Side-chain recognition between a minibinder and a bacterial deaminase domain

A phenylalanine on a strand of the target, a bacterial deaminase domain-containing protein, lies beneath the first helix of an 88-residue minibinder. The structures and effects described here all come from computational prediction of the interface, and none is measured.

Target sequence: MKELRGNLSSKYKKSGNFAVAEVDVSGISKSEFYAQSSINELKGSLEHKVPDISLQPENPMFKATEAVGKNGFNYLRNTDTEYKILNDIASRLGDNTQASGRIKLFTELDTCDSCNKVIAEFAAKYKNIELEVVHNNGNRIIP

Starting binder: SERRRREEDRRMFLRAKLKGDRAFFLFMAEEYLSPRTRRIADRIDRIHARVRENASPAEIERALAAMRREKERLERVIEEQLAEAANN

The predicted pose of the binder on its target:
């Protein structure tokens, strides 16, 4: 059945993006954060195998917005890896805007307008944190 | 130096991809949980566990290739399970 194989193949092709952040920031003991855009909850054995993965924030400090994806469709970008990681870090810092250090965020795919906004808002709030975003193609963003 | 920085970035991307691929493939195995997908997930974890913190780019690339073969096996198992479900 063509539709069954198309759906299965489509699910695997929509594996999404991954990102890892190397974090050396005062007040944060966790030195590595990571997220995968398809993983928004932990079920079964995943609770034991990837317990420290960044998930969708319940009360995001930096909100997702709608943006056009690579497929041309506009949708709310609340599962993006950058969004998950930066909100996870922000949830640990809260109002500690004096926190200082460095974050180097490695992402497989280019950022969208929603993620660029989250990156800019993070940098504006935590002015003493040096944030660098590095894409797999070698491009860098220093907000 | 610029050369050293690019080498460090390359190694970090490979480590990130290894972590990301492991996470996603385990997620897929859990979505279609069965004795067969569990065995594949266990092999993926063993591949990941063999990669040391100081592994070279070549060592990480070999682990990624091994994980890709396990992903292909996982895809076939999932297709078989879905075909059986469609026939019921």

Each design is made from the reference, the best binder so far, and compared with it. Mutated positions always belong to the binder.

The first design changes K to D at position 17 and F to D at position 24, both in helix 1. K17 forms a salt bridge with target E108, and F24 rests on target S15, Q36 and S38. The pair greatly weakens predicted affinity. No reliable binding mode emerges, plausibly because one aspartate faces an acid and the other replaces a broad ring with a charge.

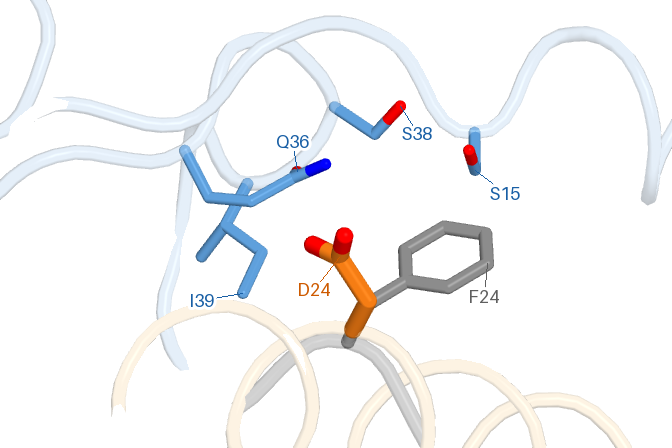
F to D at position 24, overlaid on the reference pose, with the old side chain gray, the new orange, and target S15, Q36, S38 and I39 blue. Only one of the repeated predictions is pictured each time, with dashes for its possible hydrogen bonds; the discussion ignores those that don't recur across predictions.

The next changes F to M at position 13 and E to R at loop position 53. F13 touches target F106, V134, H135 and N136, while E53 has no steady partner. So edited, the binder is expected to bind more strongly, and it becomes the reference. M13 trades target N136 for T107 and I141, and R53 pairs with target E22. Flexible packing, the new salt bridge or both may contribute.

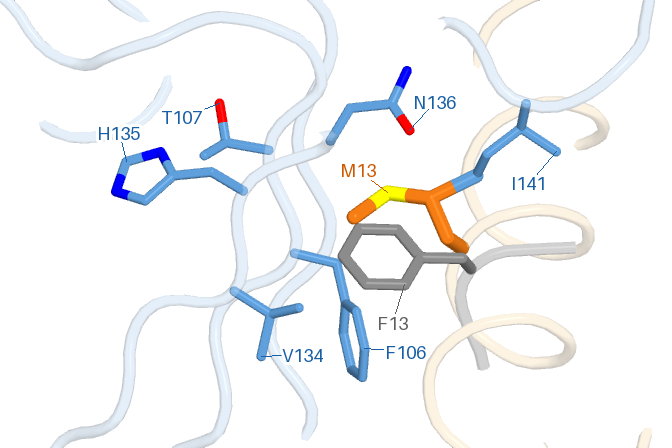
F to M at position 13, beside target F106, T107, V134 and I141.

M to F at position 12 accompanies F to A at position 24. M12 lies against target E22 and F106, and F24 against target Y12, S15, Q36 and S38. In silico, these mutations should lower affinity sharply. F12 adds target V20, but A24 keeps only Q36, and binder M13 loses several partners. Packing probably suffers in both regions.

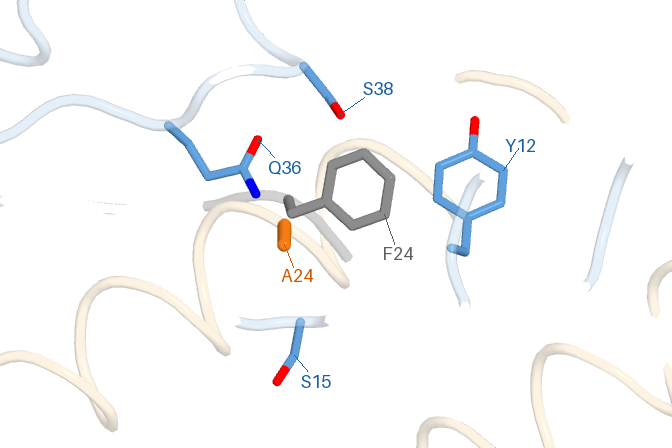
F to A at position 24, beside target Y12, S15, Q36 and S38.

Another design makes K to L at position 19 and F to A at position 27. K19 pairs with target E32 and touches Y34, while F27 meets target I39 and L46. Against the reference, the predicted advantage goes to the variant, which is carried forward. L19 retains target Y34, A27 makes little contact, and binder R15 reaches target E32. Leucine may suit the aromatic surface better than lysine.

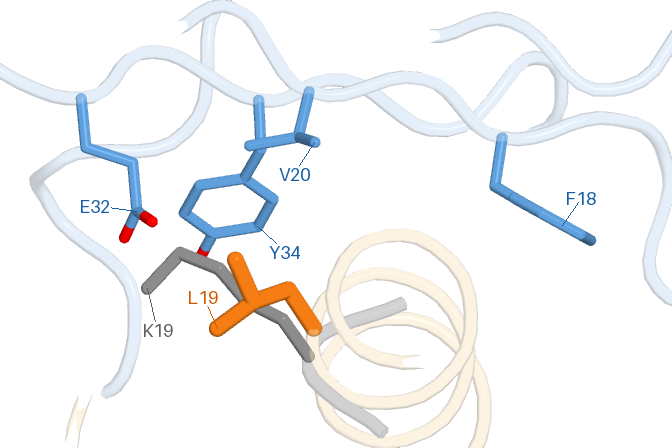
K to L at position 19, near target F18, V20, E32 and Y34.

M to K at position 12 and M to Q at position 13 alter both methionines that touch target F106. In short, the prediction is far worse binding. The complex has no dependable pose, which suggests that this largely nonpolar patch cannot repay the cost of stripping water from polar groups.

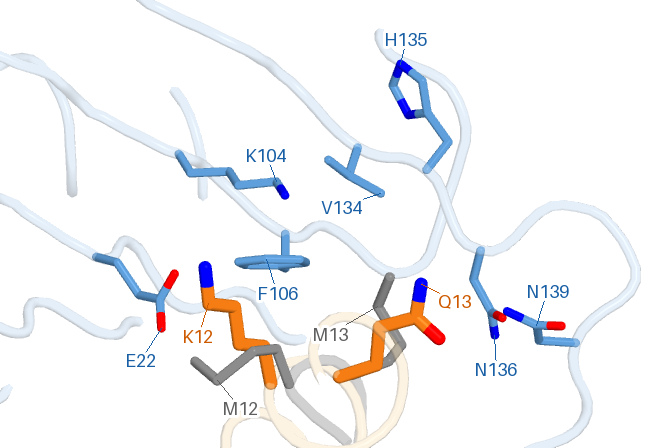
M to K at position 12 and M to Q at position 13, overlaid on the reference pose near target E22, F106 and V134.

M to T at position 13 comes with A to F at position 16. M13 reaches from target F106 to I141, and A16 sits against target F18, A19 and V20. This binder is predicted to fall far short of the reference. T13 keeps only target I141, while F16 meets target V20 and F106. Threonine may be too short, or the ring too bulky.

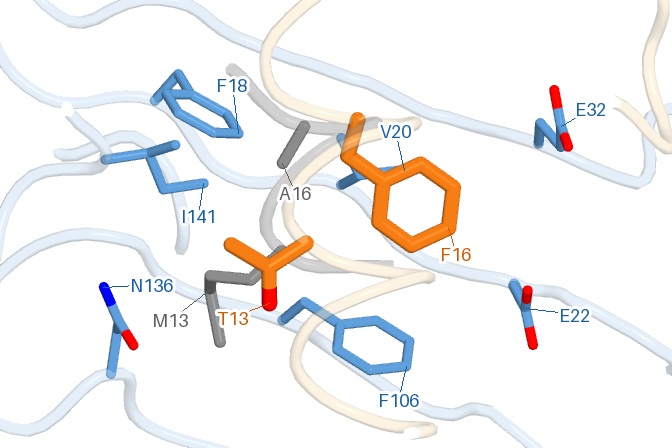
M to T at position 13 and A to F at position 16, near target V20, F106 and I141.

Next come K to Y at position 17 and E to I at position 31. K17 now lies along target F18, I141 and P143, and E31 touches target Y12. Together the mutations severely weaken modelled affinity. Without a trustworthy pose, contacts cannot explain why.

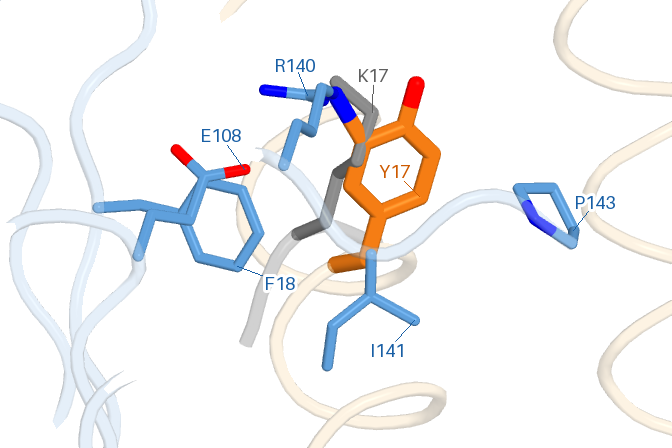
K to Y at position 17, near target F18, E108, I141 and P143.

D to F at position 9 joins F to V at position 24. D9 forms a salt bridge with target K104, and F24 covers the patch around target S15. With these mutations, the binder is expected to bind less strongly. F9 spreads over target F106 and V134 through N136 but cannot pair with lysine. V24 reaches target I39 while losing K14, S15 and S38. Either loss could matter.

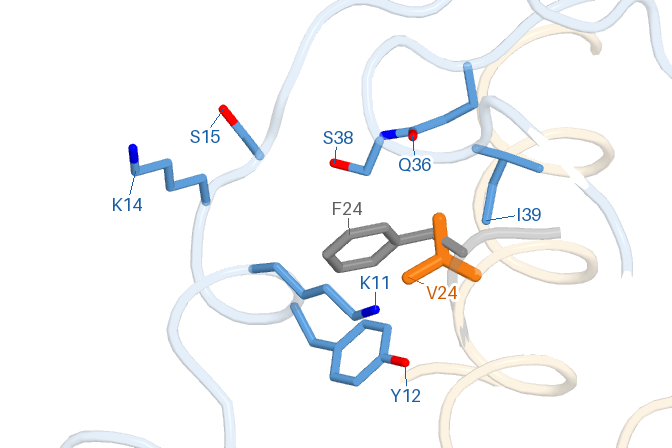
F to V at position 24, near target Y12, S15, Q36 and I39.

Y to T at loop position 32 is paired with D to T at position 45 in helix 2. Y32 touches target L8 and Y12 and hydrogen-bonds to the S9 backbone, while D45 pairs with target K49. By computation, affinity should drop steeply. Neither threonine holds a steady contact, probably for want of reach at one site and charge at the other.

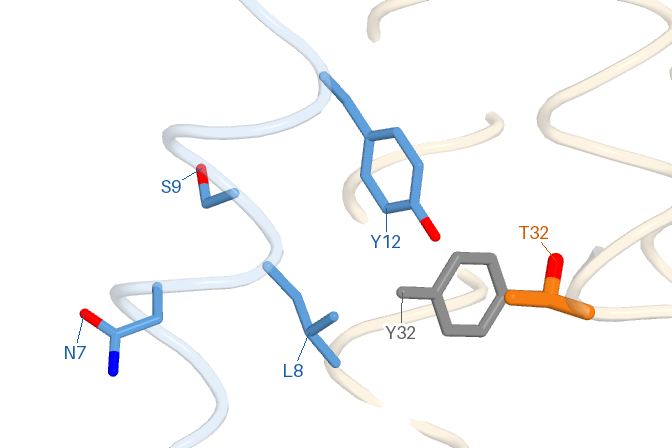
Y to T at position 32, beside target L8, S9 and Y12.

M to F at position 13 and F to A at position 24 change residues resting on target F106 and S15, respectively. The predicted comparison heavily favors the reference. F13 leaves target F106 and lies on F18, E108 and N136, while A24 only grazes the surface. Both patches seem less well covered.

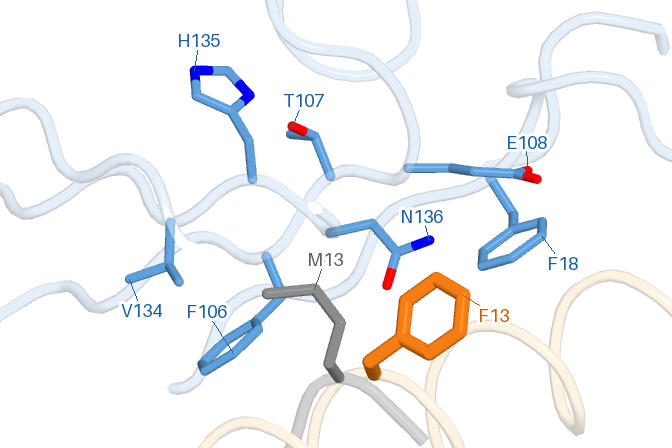
M to F at position 13, near target F18, F106, E108 and N136.

L to F at position 19 and F to L at position 24 swap the side chains facing target Y34 and the S15 patch. The likely result is much worse computed binding. F19 gains no partner, and L24 loses target K14 and S38. Hydrophobicity alone apparently does not replace a flat ring there.

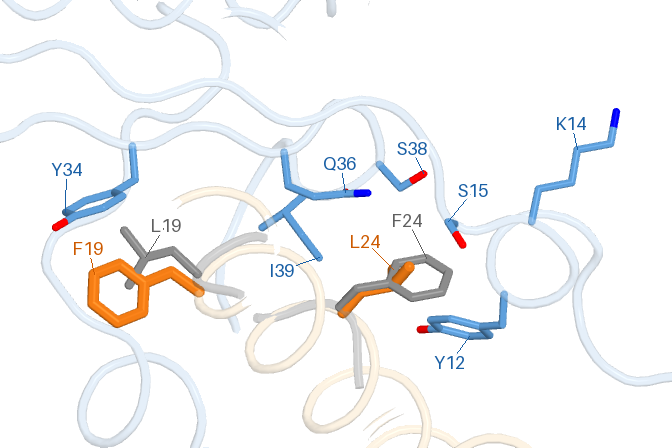
L to F at position 19 and F to L at position 24, near target Y12, S15, Y34 and Q36.

R to Q at position 10 accompanies E to K at position 31. R10 has no steady partner, whereas E31 leans on target Y12. The binder bearing both is predicted to underperform the reference. Neither new residue holds the target, and binder F24 and Y32 lose target Y12 and L8, respectively. The charge reversal may unsettle a region close to target K11.

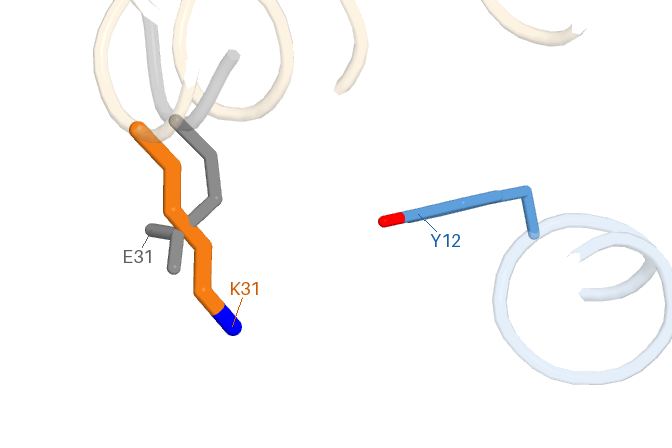
E to K at position 31, beside target Y12.

D to H at position 9 comes with M to Y at position 28. D9 pairs with target K104, and M28 touches target Y12. These mutations leave predicted affinity about as it is, and the reference stays. H9 hydrogen-bonds to target K104 and Y28 still meets target Y12, so each appears to preserve its predecessor's role.

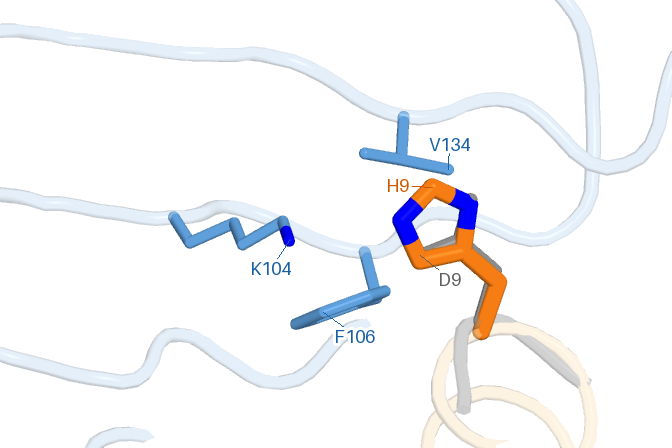
D to H at position 9, beside target K104, F106 and V134.

Another design makes G to F at position 20 and E to S at position 30. G20 scarcely reaches target Q36, while E30 hydrogen-bonds to the side chain and backbone of target S45. Thus altered, the binder is expected to bind far less strongly. F20 contacts target F18, Y34, I39 and their neighbors, but the pose shifts and S30 loses the hydrogen bonds. The ring may wedge the helix out of place.

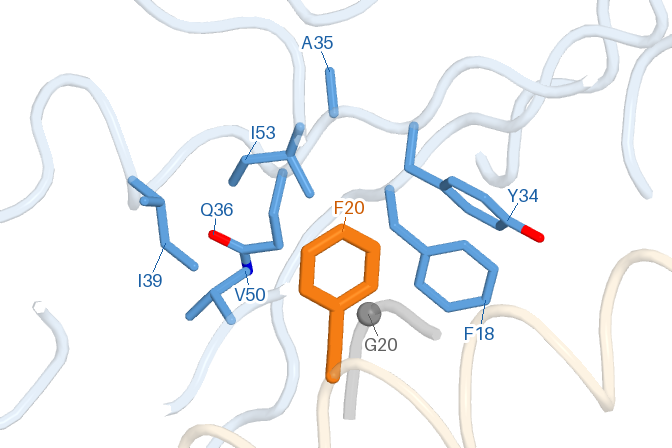
G to F at position 20, among target F18, Y34, Q36, I39 and I53.

M to Q at position 12 joins K to N at position 17. M12 touches target E22 and F106, and K17 target F18, I141 and P143. In silico, affinity should fall greatly. Q12 keeps target F106 and hydrogen-bonds to E22, but N17 merely brushes target E108. The new bond probably cannot offset the lost nonpolar contact.

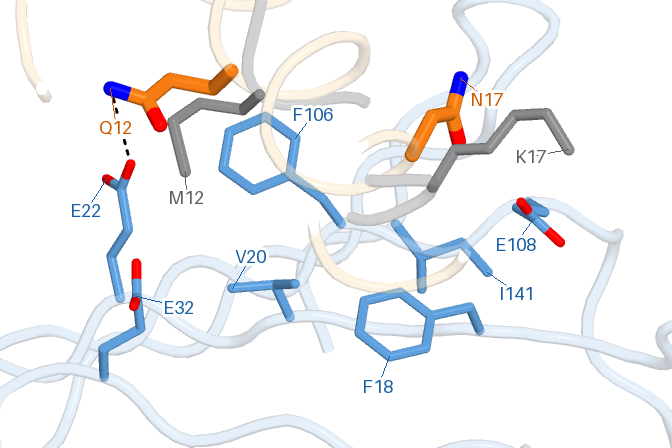
M to Q at position 12 and K to N at position 17, near target F18, E22, F106 and E108.

A to I at position 16 is combined with E to M at position 79 in helix 3. A16 faces target F18, A19 and V20, and E79 touches target R5. The modelled advantage lies firmly with the reference, by a wide margin. I16 exchanges target A19 for F106 and M79 adds target L8, but binder M12, M13 and R15 each lose contact area. The branched side chain may hold helix 1 off the strand.

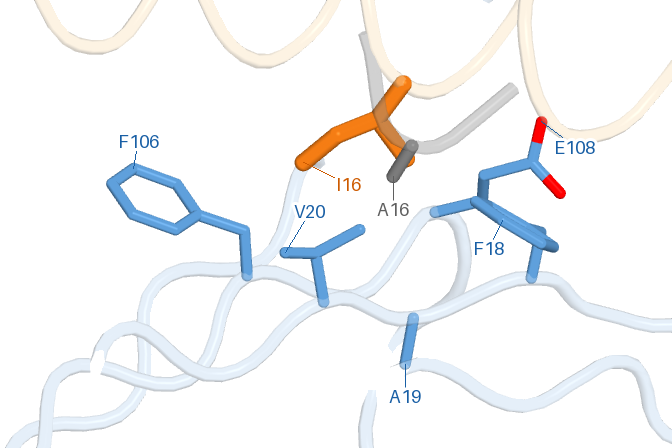
A to I at position 16, beside target F18, A19, V20 and F106.

A to G at position 16 is combined with A to R at position 65 in helix 3. A16 rests on target F18 through V20, and A65 only skims target P143. In brief, better binding is predicted, and this design becomes the reference. G16 makes little contact, R65 lies against target P143, and binder M13 gains target F18. A closer approach, the longer arginine or both could be responsible.

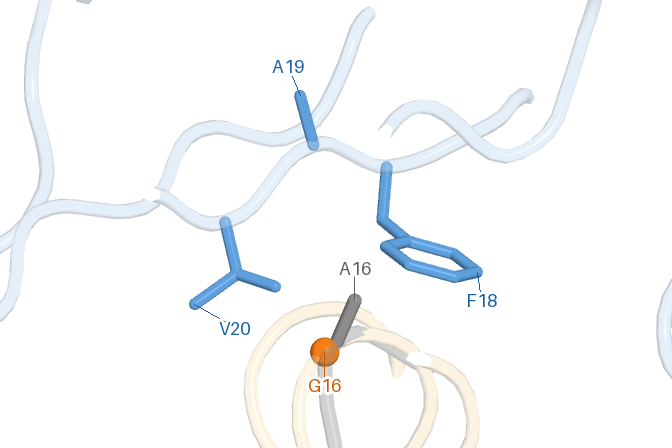
A to G at position 16, beside target F18, A19 and V20.

R to K at position 22 accompanies Y to L at position 32. R22 hydrogen-bonds to the backbone of target K49, and Y32 engages target L8, S9 and Y12. This binder is predicted to trail the reference. K22 keeps the bond and adds target V50, but L32 has no steady contact, and binder D45 loses its salt bridge to target K49. Either loss offers an explanation.

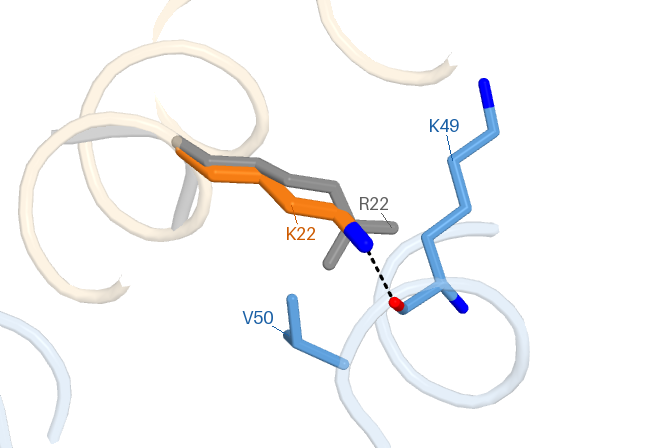
R to K at position 22, beside target K49 and V50.

The best design overall carries M13, G16, L19, A27, R53 and R65, and is predicted to bind far better than the start.

Its sequence: SERRRREEDRRMMLRGKLLGDRAFFLAMAEEYLSPRTRRIADRIDRIHARVRRNASPAEIERALRAMRREKERLERVIEEQLAEAANN

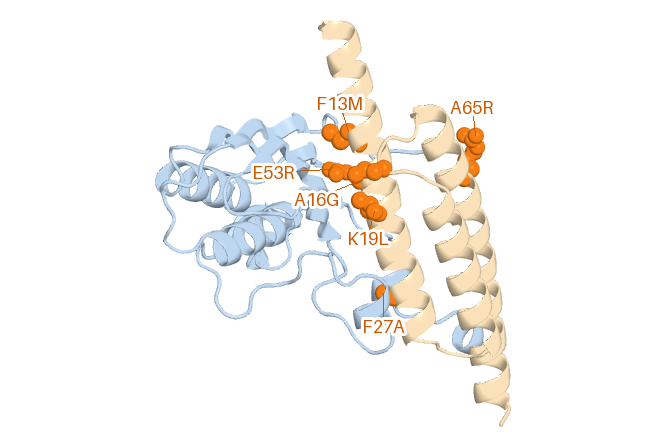
The final complex, with the target pale blue, the binder pale orange, and side chains that differ from the start as orange spheres.

Because the mutations come in pairs, preferences at single positions remain inferences. The predictions favor an interface carried by helix 1, with methionines at positions 12 and 13 over target F106, lysine at 17 along target F18, and leucine at 19 on target Y34. They favor phenylalanine at 24, since every design that replaces it fares worse, and tyrosine at 32 beside target Y12.

Around this core, they favor a polar partner for target K104 at position 9, glutamates at 30 and 31, aspartate at 45 for target K49, and arginines at 53 and 65. Position 27 can be small, and 28 accepts methionine or tyrosine. They disfavor polar replacements for the methionines at 12 and 13, and bulk at 16 or 20, where the helix seems to need room to lie close to the target.